# Reading an Arginine-Rich Face: A Three-Helix Binder, Mutation by Mutation

The surface covered here is a shallow face of β-strands studded with arginines, bordered by loops rich in proline and glycine. It belongs to a 2'-5' RNA ligase family protein from Aciditerrimonas ferrireducens, and the sequence shown may be only one domain of it. The binder is a 66-residue minibinder that folds into three helices. Every structure and every outcome below is a prediction model's opinion of the interface; nothing was measured at the bench.

Target sequence: MPRVFVAVYADPAVRAALEEALARLRSAPEAGRVRWVRPEQWHVTLQFLGEVAELAPLSAALDRLAGSGPVVARLGPASGWLPGGRVLQVPVVGLDPVAARVRDQLRAGARVPEGGDLPFRGHLTLGRARGRPVPDRSPQGAGGSAWWEVPCTAELAVEELLLVVSTLGAGPPRHEVVHRVALRA

Starting binder: SRSAGERYRERLMRQINRAIDRYRRLPPSSPEGRALLDELEEAIEGLYAGGERRNQDRVVERLDRR

The two are predicted to dock like this:
């Protein structure tokens, strides 16, 4: 059964900042420990829905946010691991209100099961650990900083919401945008 | 203070990491094993973006059945 989420994809300014950070990250000898996300797939997930019965109610619920106004979020200050050491990411702040509005509309209009008590934490995934999780802190290398921590700052313009379907198979997951909602009137 | 959801997320992340460690004892990654690992990583991201506890539990159950 396909997996569904609501996302914002990187704009050109964010993409430029991430490419610069990625070049530095990939220069480290340890870069081979990470399975890197392709730049075309750089996004921030606002609401993960998992397996759903029908897409149409989700699209209709999201349409209620049309024209509600764009949001500016901020990436940074640096790359780092999410807890558990599996996801190398850049934190993204300023998304909590729009994520909450998305959740509220989806629960009201689409009869999506309550999301429980898992708090939202905005982030943009750069890559995932290939093997064992990386410690949240490594021994200091030359120069005293961890290879996974690279400065990365940018403003992310949140001008549309995307409903994305992810399908699993023998290869990497495929992502397909099935609905778009413009936040600008 | 720490919420029940935050404690659940930490506990689930430890379970996921143990499951991944067990999975790595298999012969070279199979297509099935790779697909399941990708499912786990997707569910991990859901832990931070309002994901459903039920969905994450289901993913871990599938791994435990291996």

In the starting model, helix 2 does much of the work. Binder residues E41 and E45 form salt bridges with target residues R35 and R128, E42 lies against R3 and F48, and Y48 reaches L82, P83, R121 and H123. Helix 1 touches the loops around G84 and P119, and the turn after helix 2 meets P113. Each mutant below was built on the running best, which at first is this starting design.

## 1. E to M at position 42, E to T at position 52

In terms of binding the target, this double mutation presumably makes the binder on par with the running best, which stayed in place. Position 42 is on helix 2, where the original glutamate rested against the target's R3 and F48. Methionine kept both contacts. Position 52 is in the loop after helix 2, where E52 had leaned on P113; threonine made only faint contact with the target loop from P113 to L118. Methionine's greasy side chain can plausibly replace glutamate's contacts, though not its charge. The two changes were not tested separately.

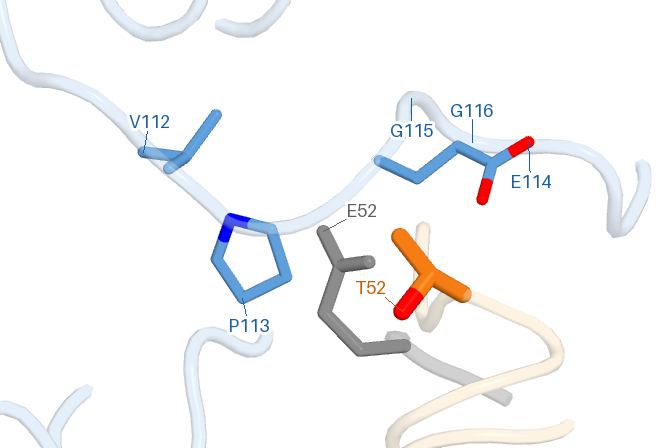
E52T beside target residues V112, P113, E114, G115 and G116, with the old side chain in gray, the new one in orange and the target in blue. In every panel, a dashed line is a polar contact in that particular model; some don't hold up in repeat predictions, and the text doesn't count them.

## 2. E to D at position 42

Effect on affinity, E to D at position 42: none expected, so the running best did not change. The shorter aspartate still touched the target's R3 and F48, and in the model it also formed a salt bridge with R3. Elsewhere, binder residue R9 lost its contact with P119, and D21 lost its salt bridge with R132. The acid at 42 suits positively charged R3, but the losses on helix 1 may have offset that gain.

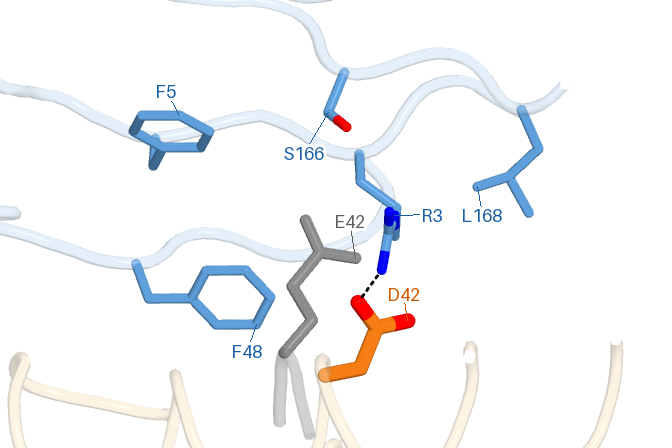
E42D near target residues R3, F5, F48, S166 and L168.

## 3. E to Y at position 41

The mutation is predicted to render the binder neither more nor less potent at binding the target, and the running best was kept. E41, on helix 2, had paired with the target's R35 and lain along R128. Tyrosine gave up that charge pairing. The binder settled in a different pose, where the Y41 side chain hydrogen-bonded to the backbone of P119 and touched P119 and R121. An aromatic ring with a hydroxyl can make both kinds of contact, which may be why the lost salt bridge was not costly here.

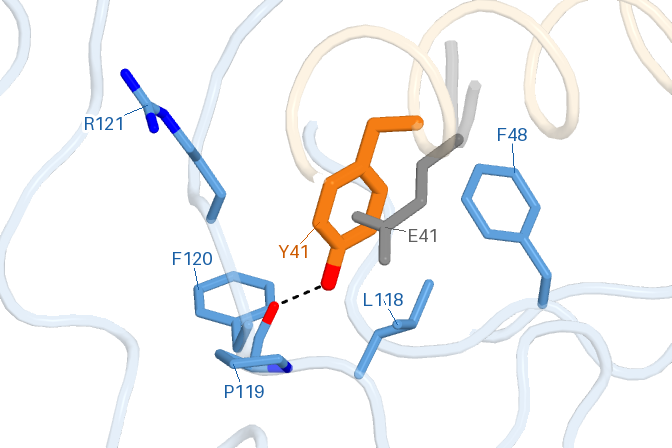
E41Y near target residues F48, L118, P119, F120 and R121, with the old binder laid onto the new pose.

## 4. A to S at position 49

With this mutation in place, the target is predicted to be engaged better than by the running best, so the mutant became the new running best. Position 49 is near the end of helix 2, where alanine touched T45 and shared a backbone-to-backbone hydrogen bond with F48. Serine kept both, and its side chain added a hydrogen bond to the backbone of T45. A small hydroxyl probably suits this tight spot because it adds polarity with little bulk. Helix 1 also adjusted, with R9 moving from P119 to L118.

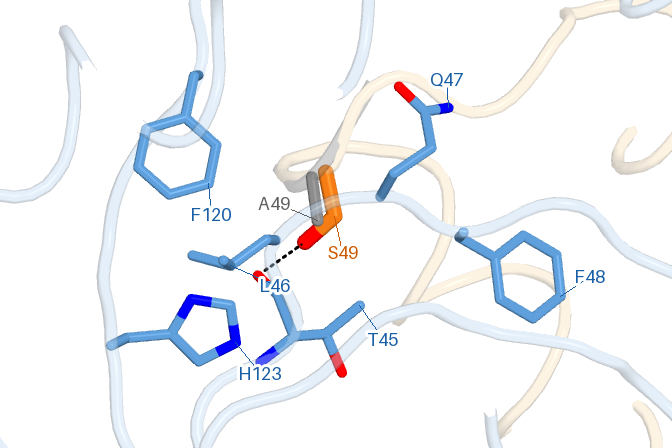
A49S near target residues T45, L46, Q47, F48, F120 and H123.

## 5. Y to L at position 48, E to N at position 52

Computed against the running best, this double mutation came out strongly negative for binding, and it was not carried forward. Y48, on helix 2, had been touching the target's L82, P83, L118 and R121, with a backbone-to-backbone hydrogen bond to R121. E52 had rested on P113. With leucine and asparagine in their places, the model could not settle on a trustworthy arrangement, so there are no new contacts to interpret. Losing the broad aromatic ring is a plausible cause, but the pair was never split, and neither change can be blamed alone.

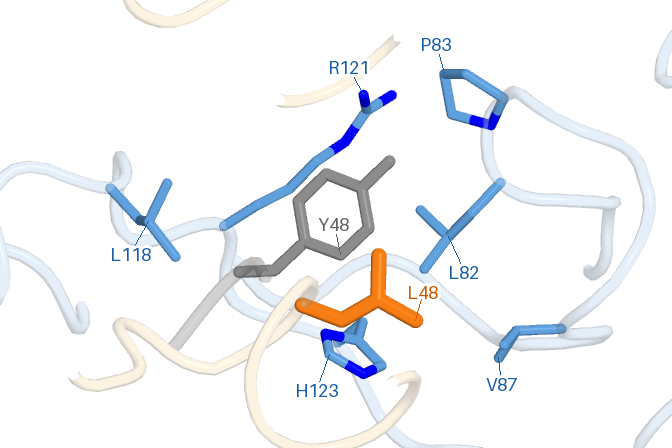
Y48L near target residues L82, P83, V87, L118, R121 and H123.

## 6. E to Q at position 45

In terms of binding the target, E to Q at position 45 presumably makes the binder inferior to the running best, which was retained. E45 faces the strands from helix 2 and had held a salt bridge with the target's R128. Glutamine is nearly the same size but uncharged; it touched F48 instead, and the salt bridge vanished. With size almost constant, the missing negative charge is the likeliest reason. A backbone hydrogen bond between the binder's G51 and the target's G116 was lost as well.

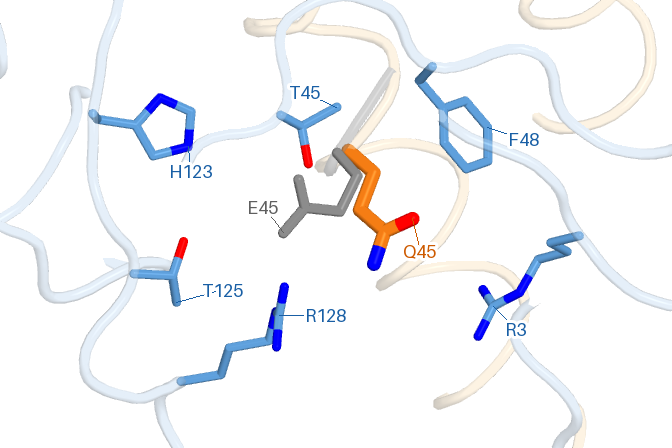
E45Q near target residues R3, T45, F48, H123, T125 and R128.

## 7. E to L at position 39

Effect on affinity, E to L at position 39: predicted detrimental, so the running best stood. On helix 2, E39 had only grazed the target's M1, and leucine found no lasting contact of its own. So little was happening at this position that its contacts do not explain the result. Changes farther away were mixed: E41 gained a salt bridge with R35, while E52 lost P113 and G51 lost its hydrogen bond with G116.

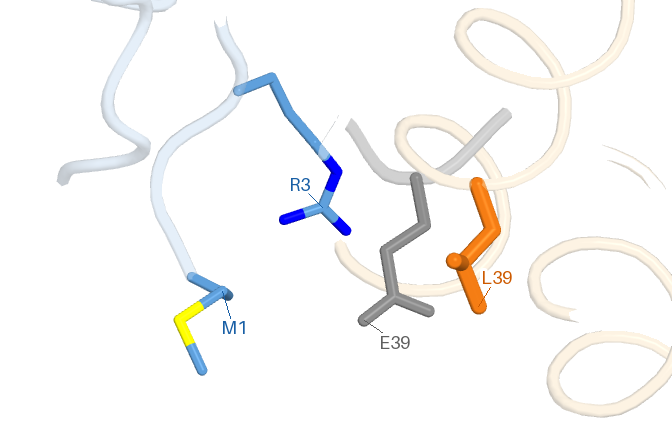
E39L near target residues M1 and R3.

## 8. E to K at position 42

This mutation is predicted to render the binder less potent at binding the target, and it was dropped. In the running best, E42 made slight contact with the target's R3 and F48. Lysine lay against R3, putting two positive charges side by side. That repulsion is a reasonable explanation, and it fits the earlier variants here: neutral methionine, tested with a second change, and acidic aspartate both came out even.

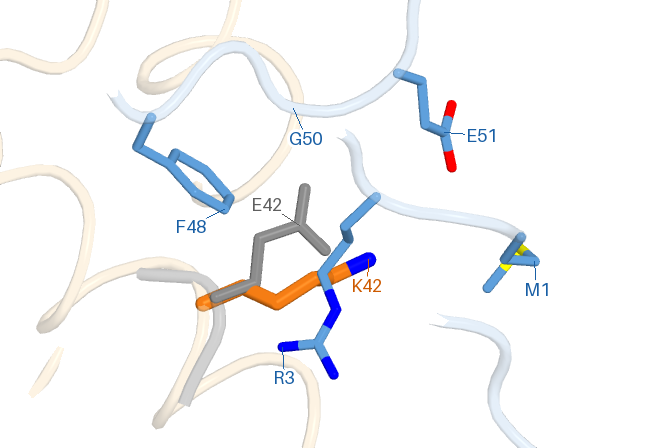
E42K near target residues M1, R3, F48, G50 and E51.

## 9. R to V at position 24

With V at position 24, the target is predicted to be engaged about as well as by the running best, which remained unchanged. Position 24 is toward the end of helix 1, where the arginine had just brushed the target's G131. Valine sat more firmly against G131. Other contacts were traded: E41 paired with R35, but N17 came away from P133 and G51 lost its bond with G116. The small gain at G131 may simply have been cancelled by those losses.

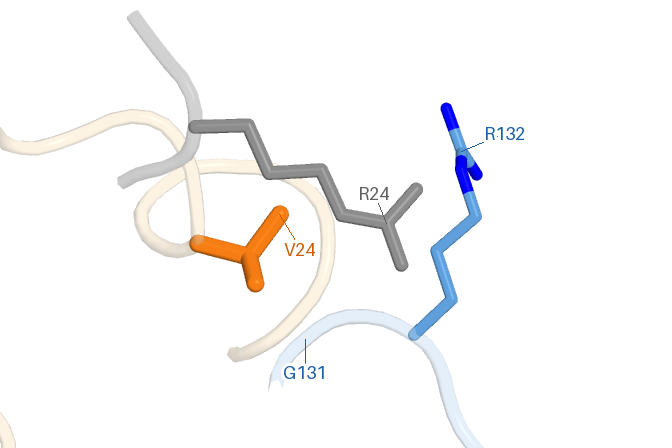
R24V near target residues G131 and R132, with the old binder laid onto the new pose.

## 10. N to D at position 17, R to E at position 24

Computed against the running best, this double mutation came out positive for binding and became the new running best. On helix 1, N17 had hydrogen-bonded to the target's R86 and touched P133. Aspartate kept P133 and turned the link to R86 into a salt bridge. E24, like the arginine before it, only skimmed G131. Adding negative charge opposite an arginine-rich target is a plausible benefit, but the two changes came together, so the credit cannot be assigned to either. E41 also formed a salt bridge with R35.

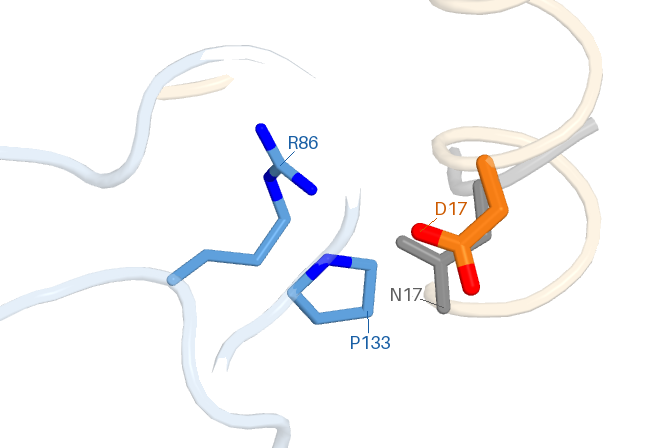
N17D near target residues R86 and P133.

## 11. E to M at position 24

In terms of binding the target, E to M at position 24 presumably makes the binder far inferior to the running best, which was kept. Methionine touched the target's G131 more fully than glutamate had, so the local contact actually grew. The contacts at this site therefore do not explain the drop. Farther away, binder residues A35 and E39 both lost their hold on L168, which may be part of the story.

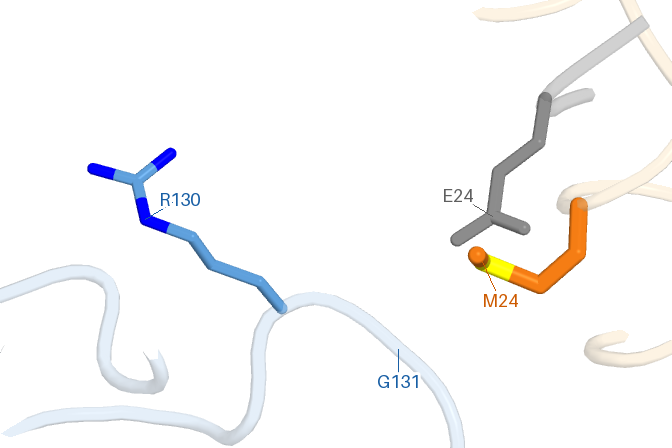
E24M near target residues R130 and G131.

## 12. E to D at position 41

Effect on affinity, E to D at position 41: predicted detrimental, so nothing was carried forward. E41 had paired with the target's R35 and lain against R128. Aspartate looked no poorer on paper, forming salt bridges with both arginines and still touching R128. The whole binder moved, however: M13 lost G84, D17 lost its contact with P133, and P31 lost A170. The local contacts do not account for the result, though those losses elsewhere may.

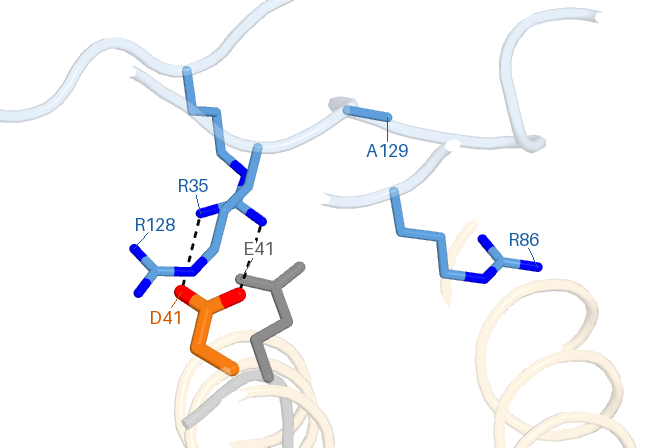
E41D near target residues R35, R86, R128 and A129.

## 13. E to I at position 39

This mutation is predicted to render the binder far less potent at binding the target, and the running best was retained. By this stage E39 was well engaged: it held a salt bridge with the target's R3 and touched R3 and L168, despite sitting near the acidic E51. Isoleucine kept no lasting contact, and the binder shifted. An uncharged side chain cannot pair with R3, which probably contributed. Leucine had also done poorly here, even when E39 was making much less contact.

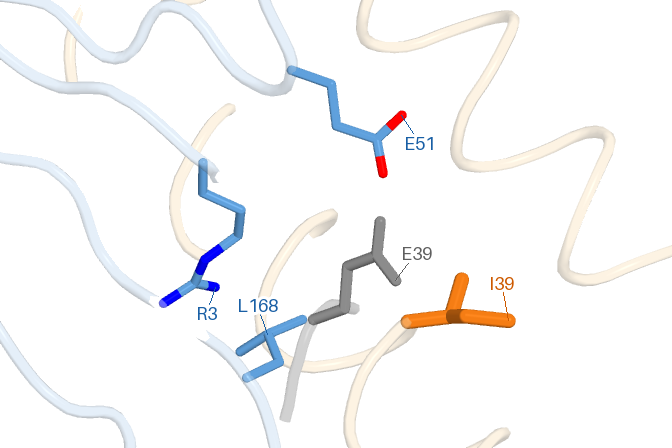
E39I near target residues R3, E51 and L168.

## 14. E to R at position 52

With R at position 52, the target is predicted to be engaged worse than by the running best, which stayed as it was. In the loop after helix 2, E52 had rested on the target's P113, while the longer arginine lay against V112. That swap gives no clear reason for the decline. One possible contributor is nearby, where the side chain of S49 lost its hydrogen bond to the backbone of T45.

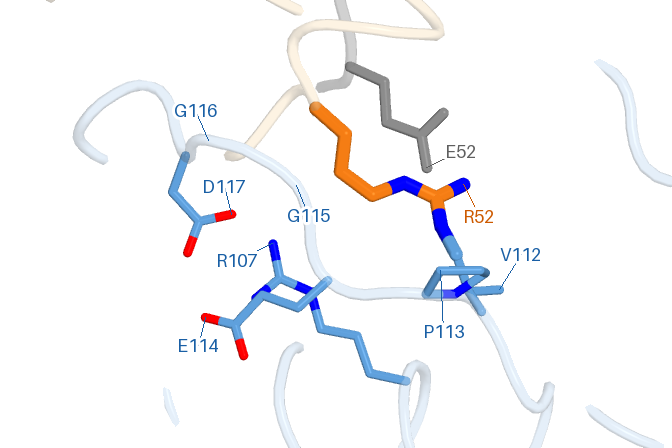
E52R near target residues R107, V112, P113, E114, G115, G116 and D117.

## 15. G to A at position 50

Computed against the running best, G to A at position 50 came out strongly positive for binding and became the new running best. Position 50 is at the end of helix 2, where the glycine backbone had hydrogen-bonded to the target's Q47. In the mutant the binder shifted, and A50 shared a backbone-to-backbone hydrogen bond with G116 instead. Helix 1 gained ground too: G5 and E6 met E114, and the Y8 side chain hydrogen-bonded to the backbone of L49. D17, however, lost its contacts with R86 and P133. Alanine's extra methyl group is small enough to fit here, but the benefit seems to come mostly from the new pose.

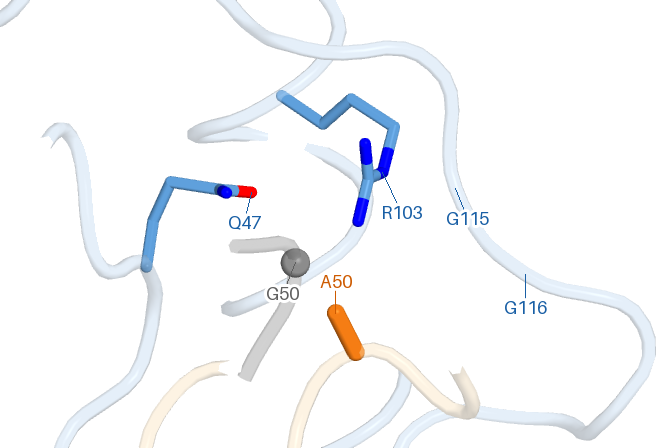
G50A near target residues Q47, R103, G115 and G116.

## 16. S to Q at position 49

In terms of binding the target, S to Q at position 49 presumably makes the binder far inferior to the running best, so the serine stayed. In the shifted pose, the S49 side chain hydrogen-bonded to H123 and to the backbone of R121, while the residue also touched F120. Glutamine kept F120 and the backbone-to-backbone bond with R121 but lost both side-chain hydrogen bonds. It is polar too, so its greater size is the likelier problem. On helix 1, G5 and E6 also let go of E114.

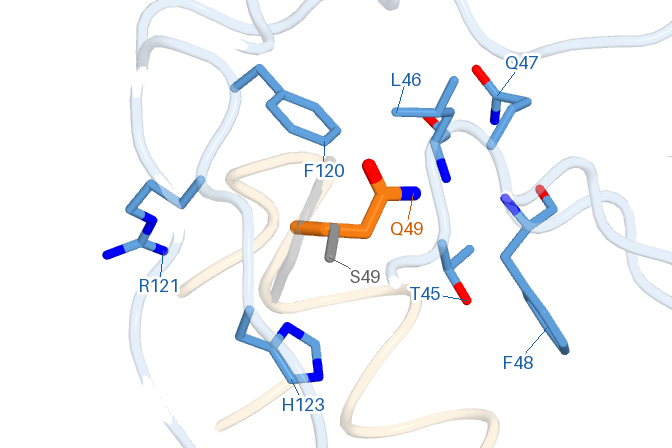
S49Q near target residues T45, L46, Q47, F48, F120, R121 and H123.

## 17. E to M at position 41, L to F at position 63

Effect on affinity, this double mutation: predicted strongly detrimental, leaving the running best in place. E41 had come to hold salt bridges with three target arginines, R35, R86 and R128. Methionine still touched R86 and R128 but could pair with none of them. On helix 3, phenylalanine at 63 rested on R86 just as leucine had. The lost charge at 41 is the more visible change, although the two mutations were not separated.

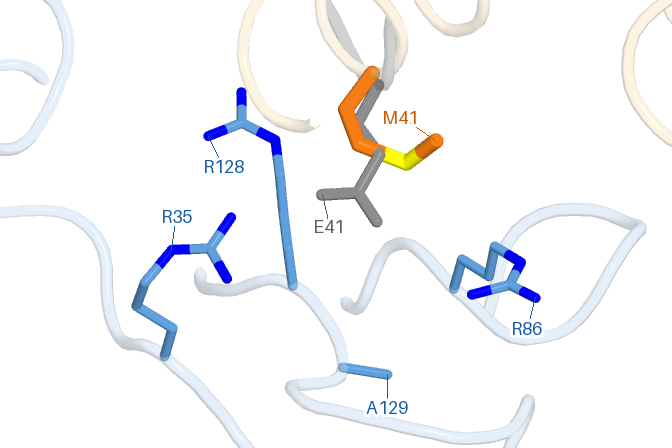
E41M near target residues R35, R86, R128 and A129.

## What this target wants from a binder

The overall best is the mutant from trial 15, which carries N17D, R24E, A49S and G50A, and is predicted to be far better than the starting design.

Final binder: SRSAGERYRERLMRQIDRAIDRYERLPPSSPEGRALLDELEEAIEGLYSAGERRNQDRVVERLDRR

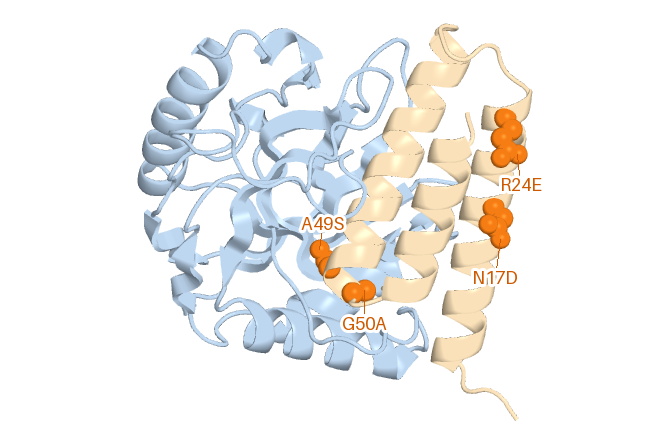
The whole final complex, with the target in pale blue, the binder in pale orange and the side chains that differ from the start as orange spheres.

The predictions favor acids on helix 2 facing the target's arginines. In the final model E39 and E42 pair with R3, E41 with R35, R86 and R128, and E45 with R128. Glutamate is the safest choice at 39, 41 and 45. Position 42 tolerated aspartate, and methionine in a double mutant, but not lysine. Position 41 is less clear-cut, since tyrosine held even in an early, different pose.

At the end of helix 2, small residues are favored: serine at 49, where glutamine fared badly, and alanine at 50. Keeping the aromatic Y48 against L82, P83, R121 and H123 looks prudent, although its only replacement was tested alongside another change. At 52, arginine is best avoided.

Helix 1 deserves more caution. Acids at 17 and 24 arrived together, and D17 no longer touches R86 in the final model. Methionine at 24 did poorly for reasons the contacts do not show. Whether the final design truly binds remains unknown.